Designing a minibinder against a bacterial DUF4440 domain-containing protein

Our target is a bacterial DUF4440 domain-containing protein.

Target sequence: MNDHPDLIDFEHRGWAALSSSPEQAKAFYSSILADDAQMLFPGEMRLVGKQEILEMMGGLPWQSFQISDVQQIALSDTGRVITYKVIAQRTGSDPYRALICSVYALRGGVWQLVVHQQTRA

Starting binder: GDDILEQVEEVIIRVLREHGKTDRAIEKVLEFFRSRVDRMEDLSDEQIAALREVLRSDLSSEEKAMELLKVVFKDSDDAQDMLAIINL

Predicted starting complex, target first:
């Protein structure tokens, strides 16, 4: 029987790491990314592969974030999709609002993030 | 013109390096920035004056980068996209 971790917890911890420090962001995503993961960001910014993603990690920290409207889709015993809305703030700017789609796969007994897509709202 | 946008890029590079991005990651952010600059109208005199004011200010590099991006791209989707990428 394949247990899955609370994947929305992974999403929360990711945003928390991006709100903390470059070192924490890199450490967390290193622990959950598939080697072939991709991230897709608004404006056609696409990161391909774990190495490129980790090299990009660790920007200016978010001041705060709120996740809402969480849904989970069971693709199979080995595939899960998590969707949600995020609002993230930093000083001196309008909040960033996005719909998020994160795809997780069970590979070799480990749940890994394979795709993360943000669609700016 | 071009000289002031180079100064904007220098602030962006500084912030990205201070936050531990590799040279390859910085290049990717700069390519994104330049592709958006290539699509926009020439900077107005008002924008140039505002950019100079931010560059001369005592704001931190991080505050400067955010303010510079908002001036360059105004309140466009490109500004929001750039800001989100530097938070990545």
């Amino acid at each position: 029987m394949n247990d899955h971790p609370d994947l929305i917890d992974f999403e929360h911890r990711g945003w928390a790491a991006l709100s903390s420090s470059p070192e924490q962001a890199k450490a967390f995503y290193s622990s959950i990314l598939a080697d072939d993961a991709q991230m897709l960001f608004p404006g056609e910014m696409r990161l391909v592969g774990k190495q490129e993603i980790l090299e990009m990690m660790g920007g200016l920290p978010w001041q705060s974030f709120q996740i809402s409207d969480v849904q989970q889709i069971a693709l199979s015993d080995t595939g899960r999709v998590i969707t949600y809305k995020v609002i993230a703030q930093r000083t001196g700017s309008d909040p960033y609002r996005a719909l998020i789609c994160s795809v997780y796969a069970l590979r070799g007994g480990v749940w890994q993030l394979v795709v993360h897509q943000q669609t700016r709202a | 013109g071009d000289d002031i946008l180079e100064q904007v890029e220098e602030v962006i590079i500084r912030v990205l390096r201070e936050h531990g991005k590799t040279d390859r990651a910085i290049e990717k952010v700069l390519e994104f920035f330049r592709s958006r600059v290539d699509r926009m109208e020439d900077l107005s005199d008002e924008q140039i004056a505002a950019l100079r004011e931010v560059l001369r200010s005592d704001l931190s590099s991080e505050e400067k980068a955010m303010e510079l991006l908002k001036v360059v791209f105004k309140d466009s989707d490109d500004a929001q996209d750039m800001l989100a990428i530097i938070n990545l």

All the structures and binding outcomes here are computed predictions, and none is a measurement.

1. We begin with binder aspartate 81 to tyrosine. The aspartate rests on target Pro42 and forms a salt bridge with target Arg120. Given this mutation, the model expects greatly diminished binding. It finds no reliable placement for the binder, so lost charge and added bulk are only suspects.

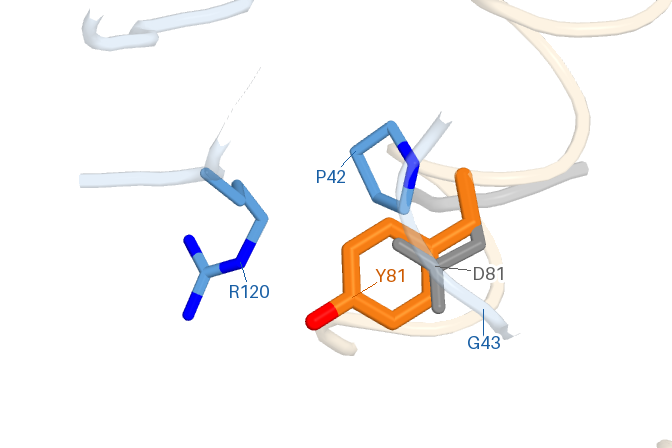
Aspartate 81 to tyrosine near target Pro42, Gly43 and Arg120, with the old side chain gray, the new one orange and target residues blue. Here and below, any dashes link polar atoms that lie close in one sampled model; the description keeps to bonds found in a majority of the models.

2. Next comes alanine 25 to glycine, where the binder's second helix lies against target Glu55 and Met56. One would expect this mutant to bind about as tightly as the parent sequence, our best design so far. Glycine only grazes those residues, suggesting that the methyl group contributes little.

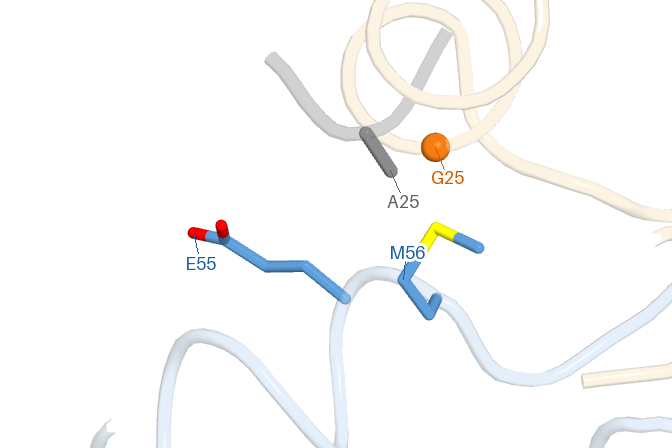
Alanine 25 to glycine beside target Glu55 and Met56.

3. Now take histidine 19 to glutamine, in the first helix. The histidine touches target Pro22, Gly59 and Leu60, and hydrogen-bonds to the Gly59 backbone. With this mutation, the target is predicted to be held more tightly, and we have a new parent sequence. Glutamine keeps only the Gly59 contact, while binder Asn87 gains contacts with target Gly59 and Arg90. Perhaps removing the ring lets the target loop settle differently.

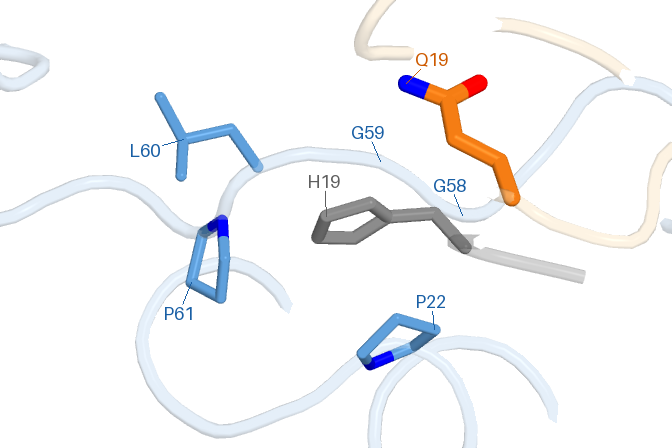
Histidine 19 to glutamine near target Pro22, Gly59 and Leu60.

4. We look at leucine 88 to isoleucine, at the binder's tip, which rests on target Phe41 and Met56. The prediction is essentially no change, so leucine stays. Isoleucine keeps both contacts and adds target Met57. Either greasy shape seems to suit this patch.

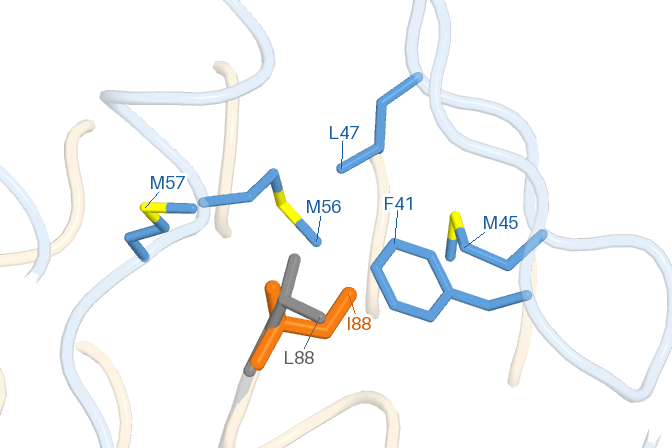
Leucine 88 to isoleucine near target Phe41, Met56 and Met57.

5. Consider alanine 25 to asparagine, again against target Glu55 and Met56. Modelled binding deteriorates sharply. Asparagine touches both, but binder Lys21 loses its hydrogen bond to the target Gly58 backbone, and binder Lys28 leaves target Met56. A larger polar group probably crowds this close approach.

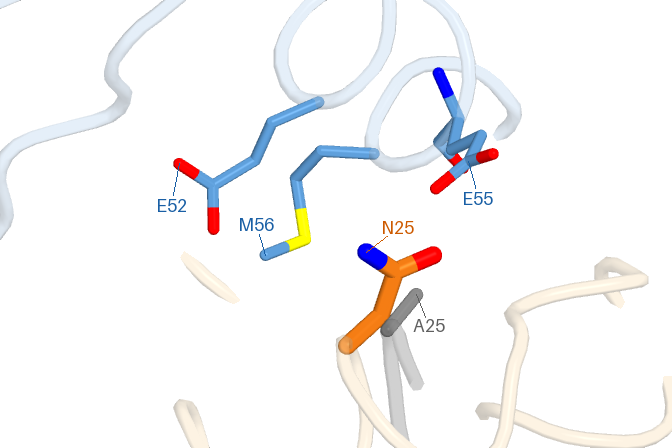
Alanine 25 to asparagine near target Glu52, Glu55 and Met56.

6. Here is glutamate 62 to methionine, in the fourth helix, where the glutamate lies against target Leu60. Given this mutation, the model expects improved binding, and we carry it forward alongside Gln19. Methionine hardly reaches Leu60, so new packing does not explain the gain. Removing a charge from beside a hydrophobic side chain may be what helps.

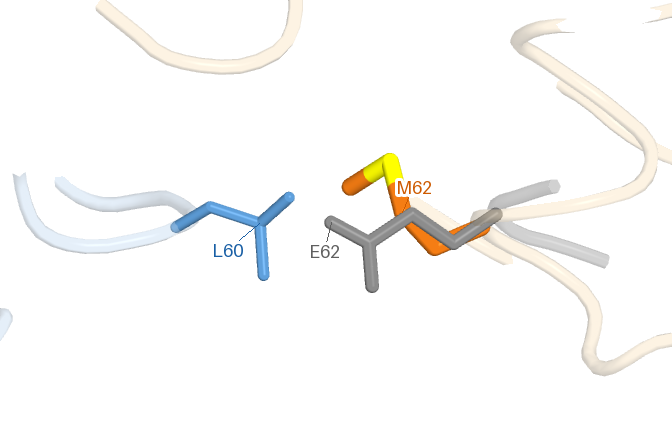
Glutamate 62 to methionine beside target Leu60.

7. Next is aspartate 77 to asparagine, in the fifth helix. In the current parent sequence, the aspartate only brushes target Arg120. One would expect the mutant to bind about as tightly, and aspartate stays. Asparagine leans on Arg120, so a negative charge here appears dispensable.

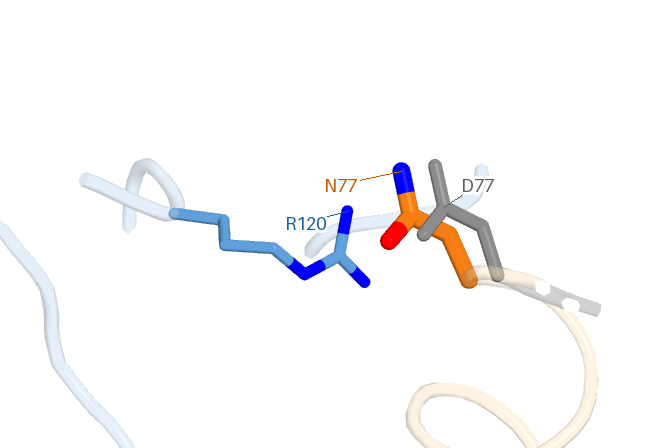
Aspartate 77 to asparagine beside target Arg120.

8. We turn to asparagine 87 to phenylalanine. The asparagine touches target Gly59 and Leu60 and hydrogen-bonds to the Leu60 backbone, while its own backbone bonds to target Arg90. Should we adopt this mutation, the target is predicted to be held more weakly. Phenylalanine still touches Leu60 and makes backbone bonds to it and Arg90, but the Gly59 contact goes, and binder Lys21 loses target Gly58. The ring cannot replace the amide's hydrogen bond, which probably helps position this loop.

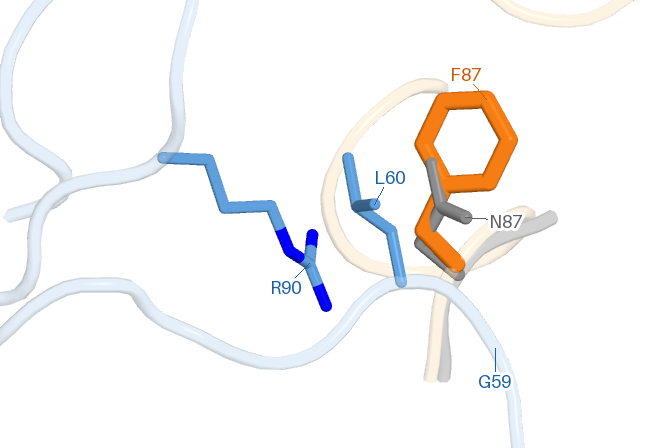
Asparagine 87 to phenylalanine near target Gly59, Leu60 and Arg90.

9. Now we look at glutamate 31 to aspartate, a second-helix position with no lasting target contact. The predicted call is no real effect. Aspartate makes no steady contact either, and it keeps the same charge.

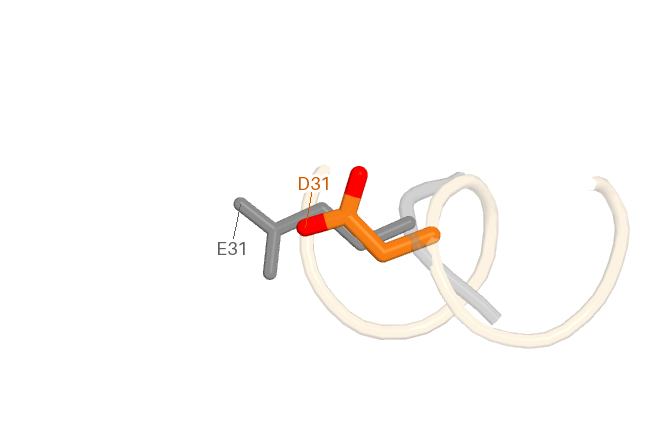
Glutamate 31 to aspartate, with no target residue close enough to draw.

10. Take valine 72 to alanine, in the fourth helix and also clear of the target. Modelled binding holds steady, and the parent sequence stands. Alanine stays out of contact too. Binder Lys21 loses its bond to target Gly58, so that bond alone seems not to be decisive.

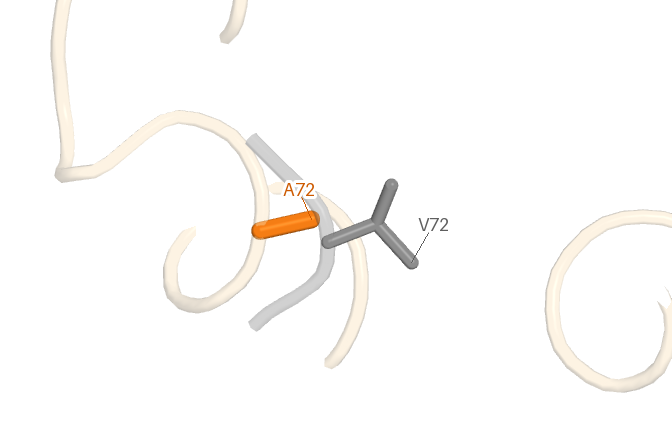
Valine 72 to alanine, with no target residue close enough to draw.

11. This mutant combines lysine 21 to leucine with aspartate 77 to glutamate. The lysine, in a binder loop, lies on target Met56 and Gly58 and bonds to the Gly58 backbone, while the aspartate skims target Arg120. Given both mutations, the model expects much diminished binding. Leucine scarcely meets the target, glutamate still only skims Arg120, and binder Thr22 loses its hydrogen bond to target Glu55. Losing lysine's reach and polar tip is a plausible cause, but neither mutation is tested alone.

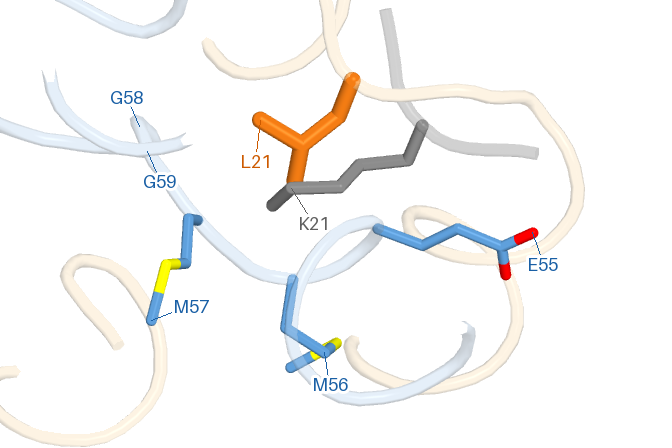
Lysine 21 to leucine near target Glu55, Met56 and Gly58.

12. Next comes aspartate 42 to proline, in a binder loop that makes no stable target contact at this position. One would expect binding to match the parent sequence, which we keep. Proline also stays clear of the target, and the loop apparently tolerates its rigidity.

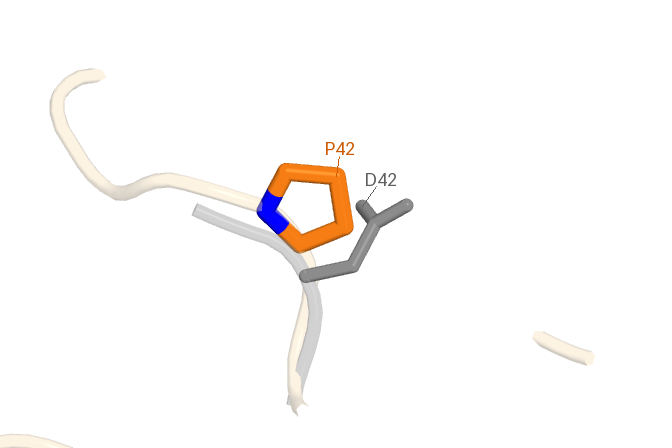
Aspartate 42 to proline, with no target residue close enough to draw.

13. We try alanine 25 to arginine, facing target Glu55 and Met56. With this mutation, the target is predicted to be held far more weakly. No trustworthy arrangement of the complex emerges. Arginine might in principle pair with a nearby glutamate, but as with asparagine, there is probably too little room.

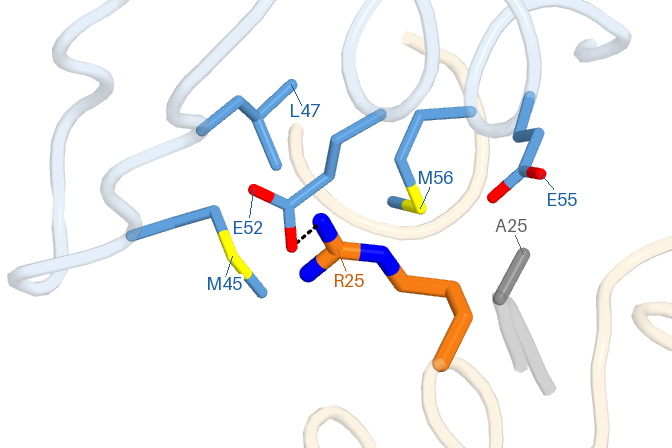
Alanine 25 to arginine near target Glu52, Glu55 and Met56.

14. We look at alanine 25 to serine together with isoleucine 85 to aspartate. The alanine meets target Glu55 and Met56, and the isoleucine, in the fifth helix, meets target Met45. The prediction is reduced binding. Serine bonds to the Glu55 backbone and touches Met56, but binder Thr22 loses its bond to Glu55. Aspartate still contacts Met45, putting a charge against a greasy side chain. That is probably costly, though we cannot separate the two mutations.

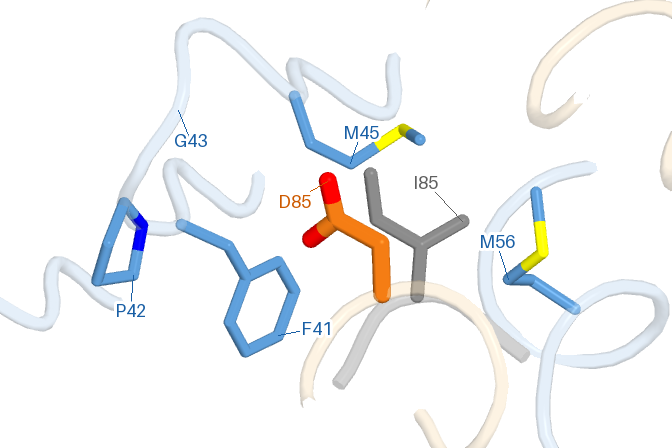
Isoleucine 85 to aspartate near target Phe41, Met45 and Met56.

15. Consider arginine 36 to glutamate, in the second helix, where the arginine hydrogen-bonds to the backbone of target Gly43. Modelled binding deteriorates. Glutamate hardly reaches Gly43 and cannot donate a hydrogen bond to a backbone carbonyl, which likely explains the loss.

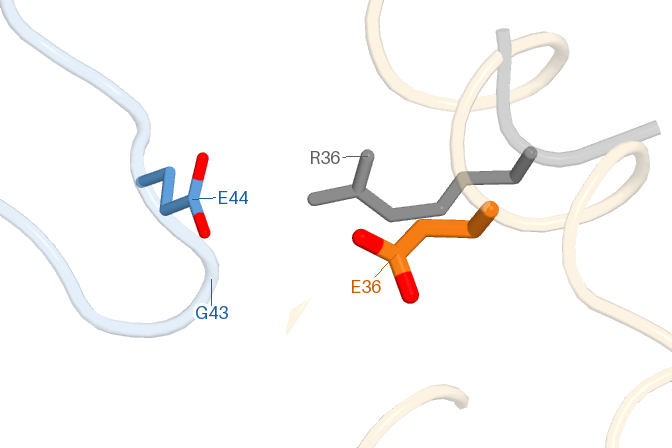
Arginine 36 to glutamate near target Gly43 and Glu44.

16. Here is aspartate 81 to serine. The aspartate sits on target Pro42 and Gly43 and pairs with target Arg120. Given this mutation, the model expects greatly diminished binding. Serine loses the salt bridge and only grazes Pro42 and Gly43. Binder Asp77 picks up Arg120, without rescuing the prediction. Since small and large neutral replacements both fare badly, the charge at 81 probably matters.

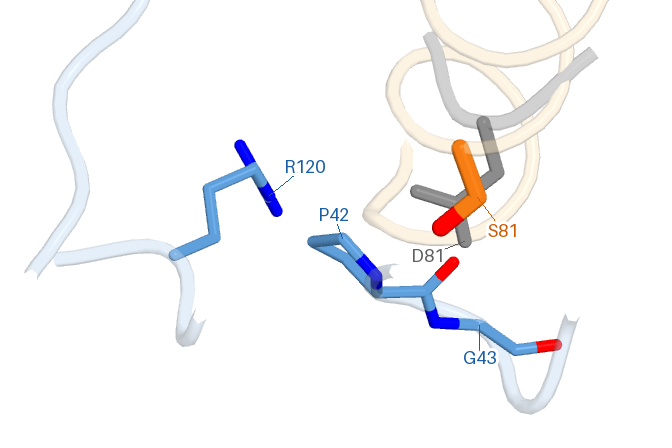
Aspartate 81 to serine near target Pro42, Gly43 and Arg120.

17. Now we pair alanine 84 to leucine with isoleucine 86 to valine, both in the fifth helix. In the parent sequence, the alanine has no steady contact and the isoleucine just brushes target Gly58. One would expect this mutant to bind much more tightly, and we keep both mutations. Leucine reaches target Pro42, Trp62 and Tyr96, while valine makes no lasting contact. Filling that hydrophobic, partly aromatic site is the likely benefit, although leucine is never tested alone.

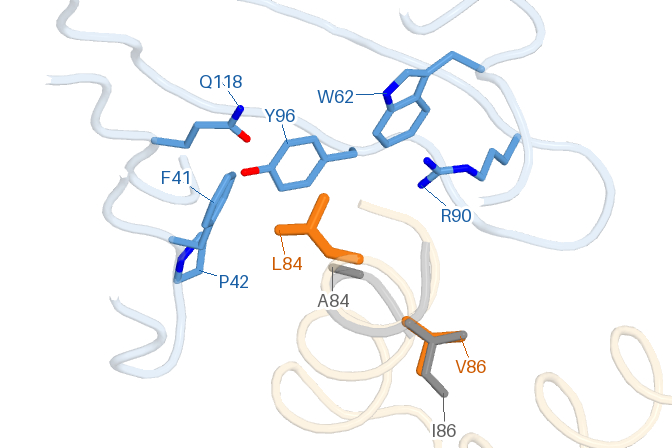
Alanine 84 to leucine and isoleucine 86 to valine near target Pro42, Trp62 and Tyr96.

The best design overall therefore carries Gln19, Met62, Leu84 and Val86, and is predicted to bind far better than the starting binder.

Final binder: GDDILEQVEEVIIRVLREQGKTDRAIEKVLEFFRSRVDRMEDLSDEQIAALREVLRSDLSSMEKAMELLKVVFKDSDDAQDMLLIVNL

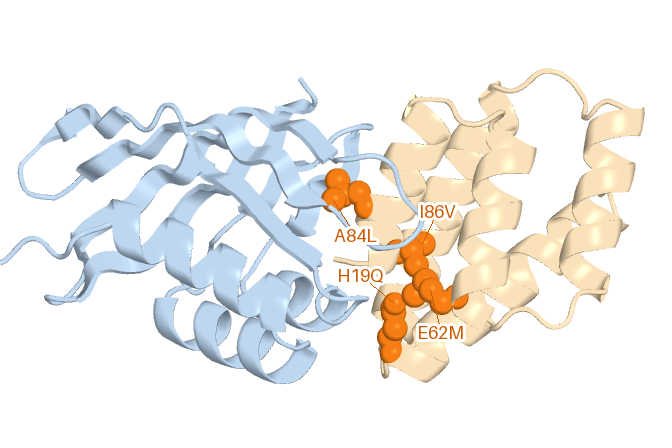
The final complex, with the target pale blue, the binder pale orange and side chains that differ from the start shown as orange spheres.

So what does this target want? The predictions favor a hydrophobic center, with binder Leu84 against target Pro42, Trp62 and Tyr96, binder Ile85 against target Phe41 and Met45, and leucine or isoleucine at 88 against target Phe41 and Met56. Binder Lys28, Val29 and Phe32 also cover the target's Met45 and Met56 patch, though they remain untested.

Around that center, they favor specific polar partners: binder Asp81 for target Arg120, binder Arg36 for the target Gly43 backbone, binder Asn87 for the target Leu60 backbone, and probably binder Lys21 along target Met56 to Gly58. Near target Gly59 and Leu60, they prefer glutamine to histidine at binder position 19, and methionine to glutamate at 62. Position 25 does best with alanine or glycine. They argue against bulk at 25, a neutral residue at 81, an acid at 36, an aromatic ring at 87 and, less certainly, a charge at 85.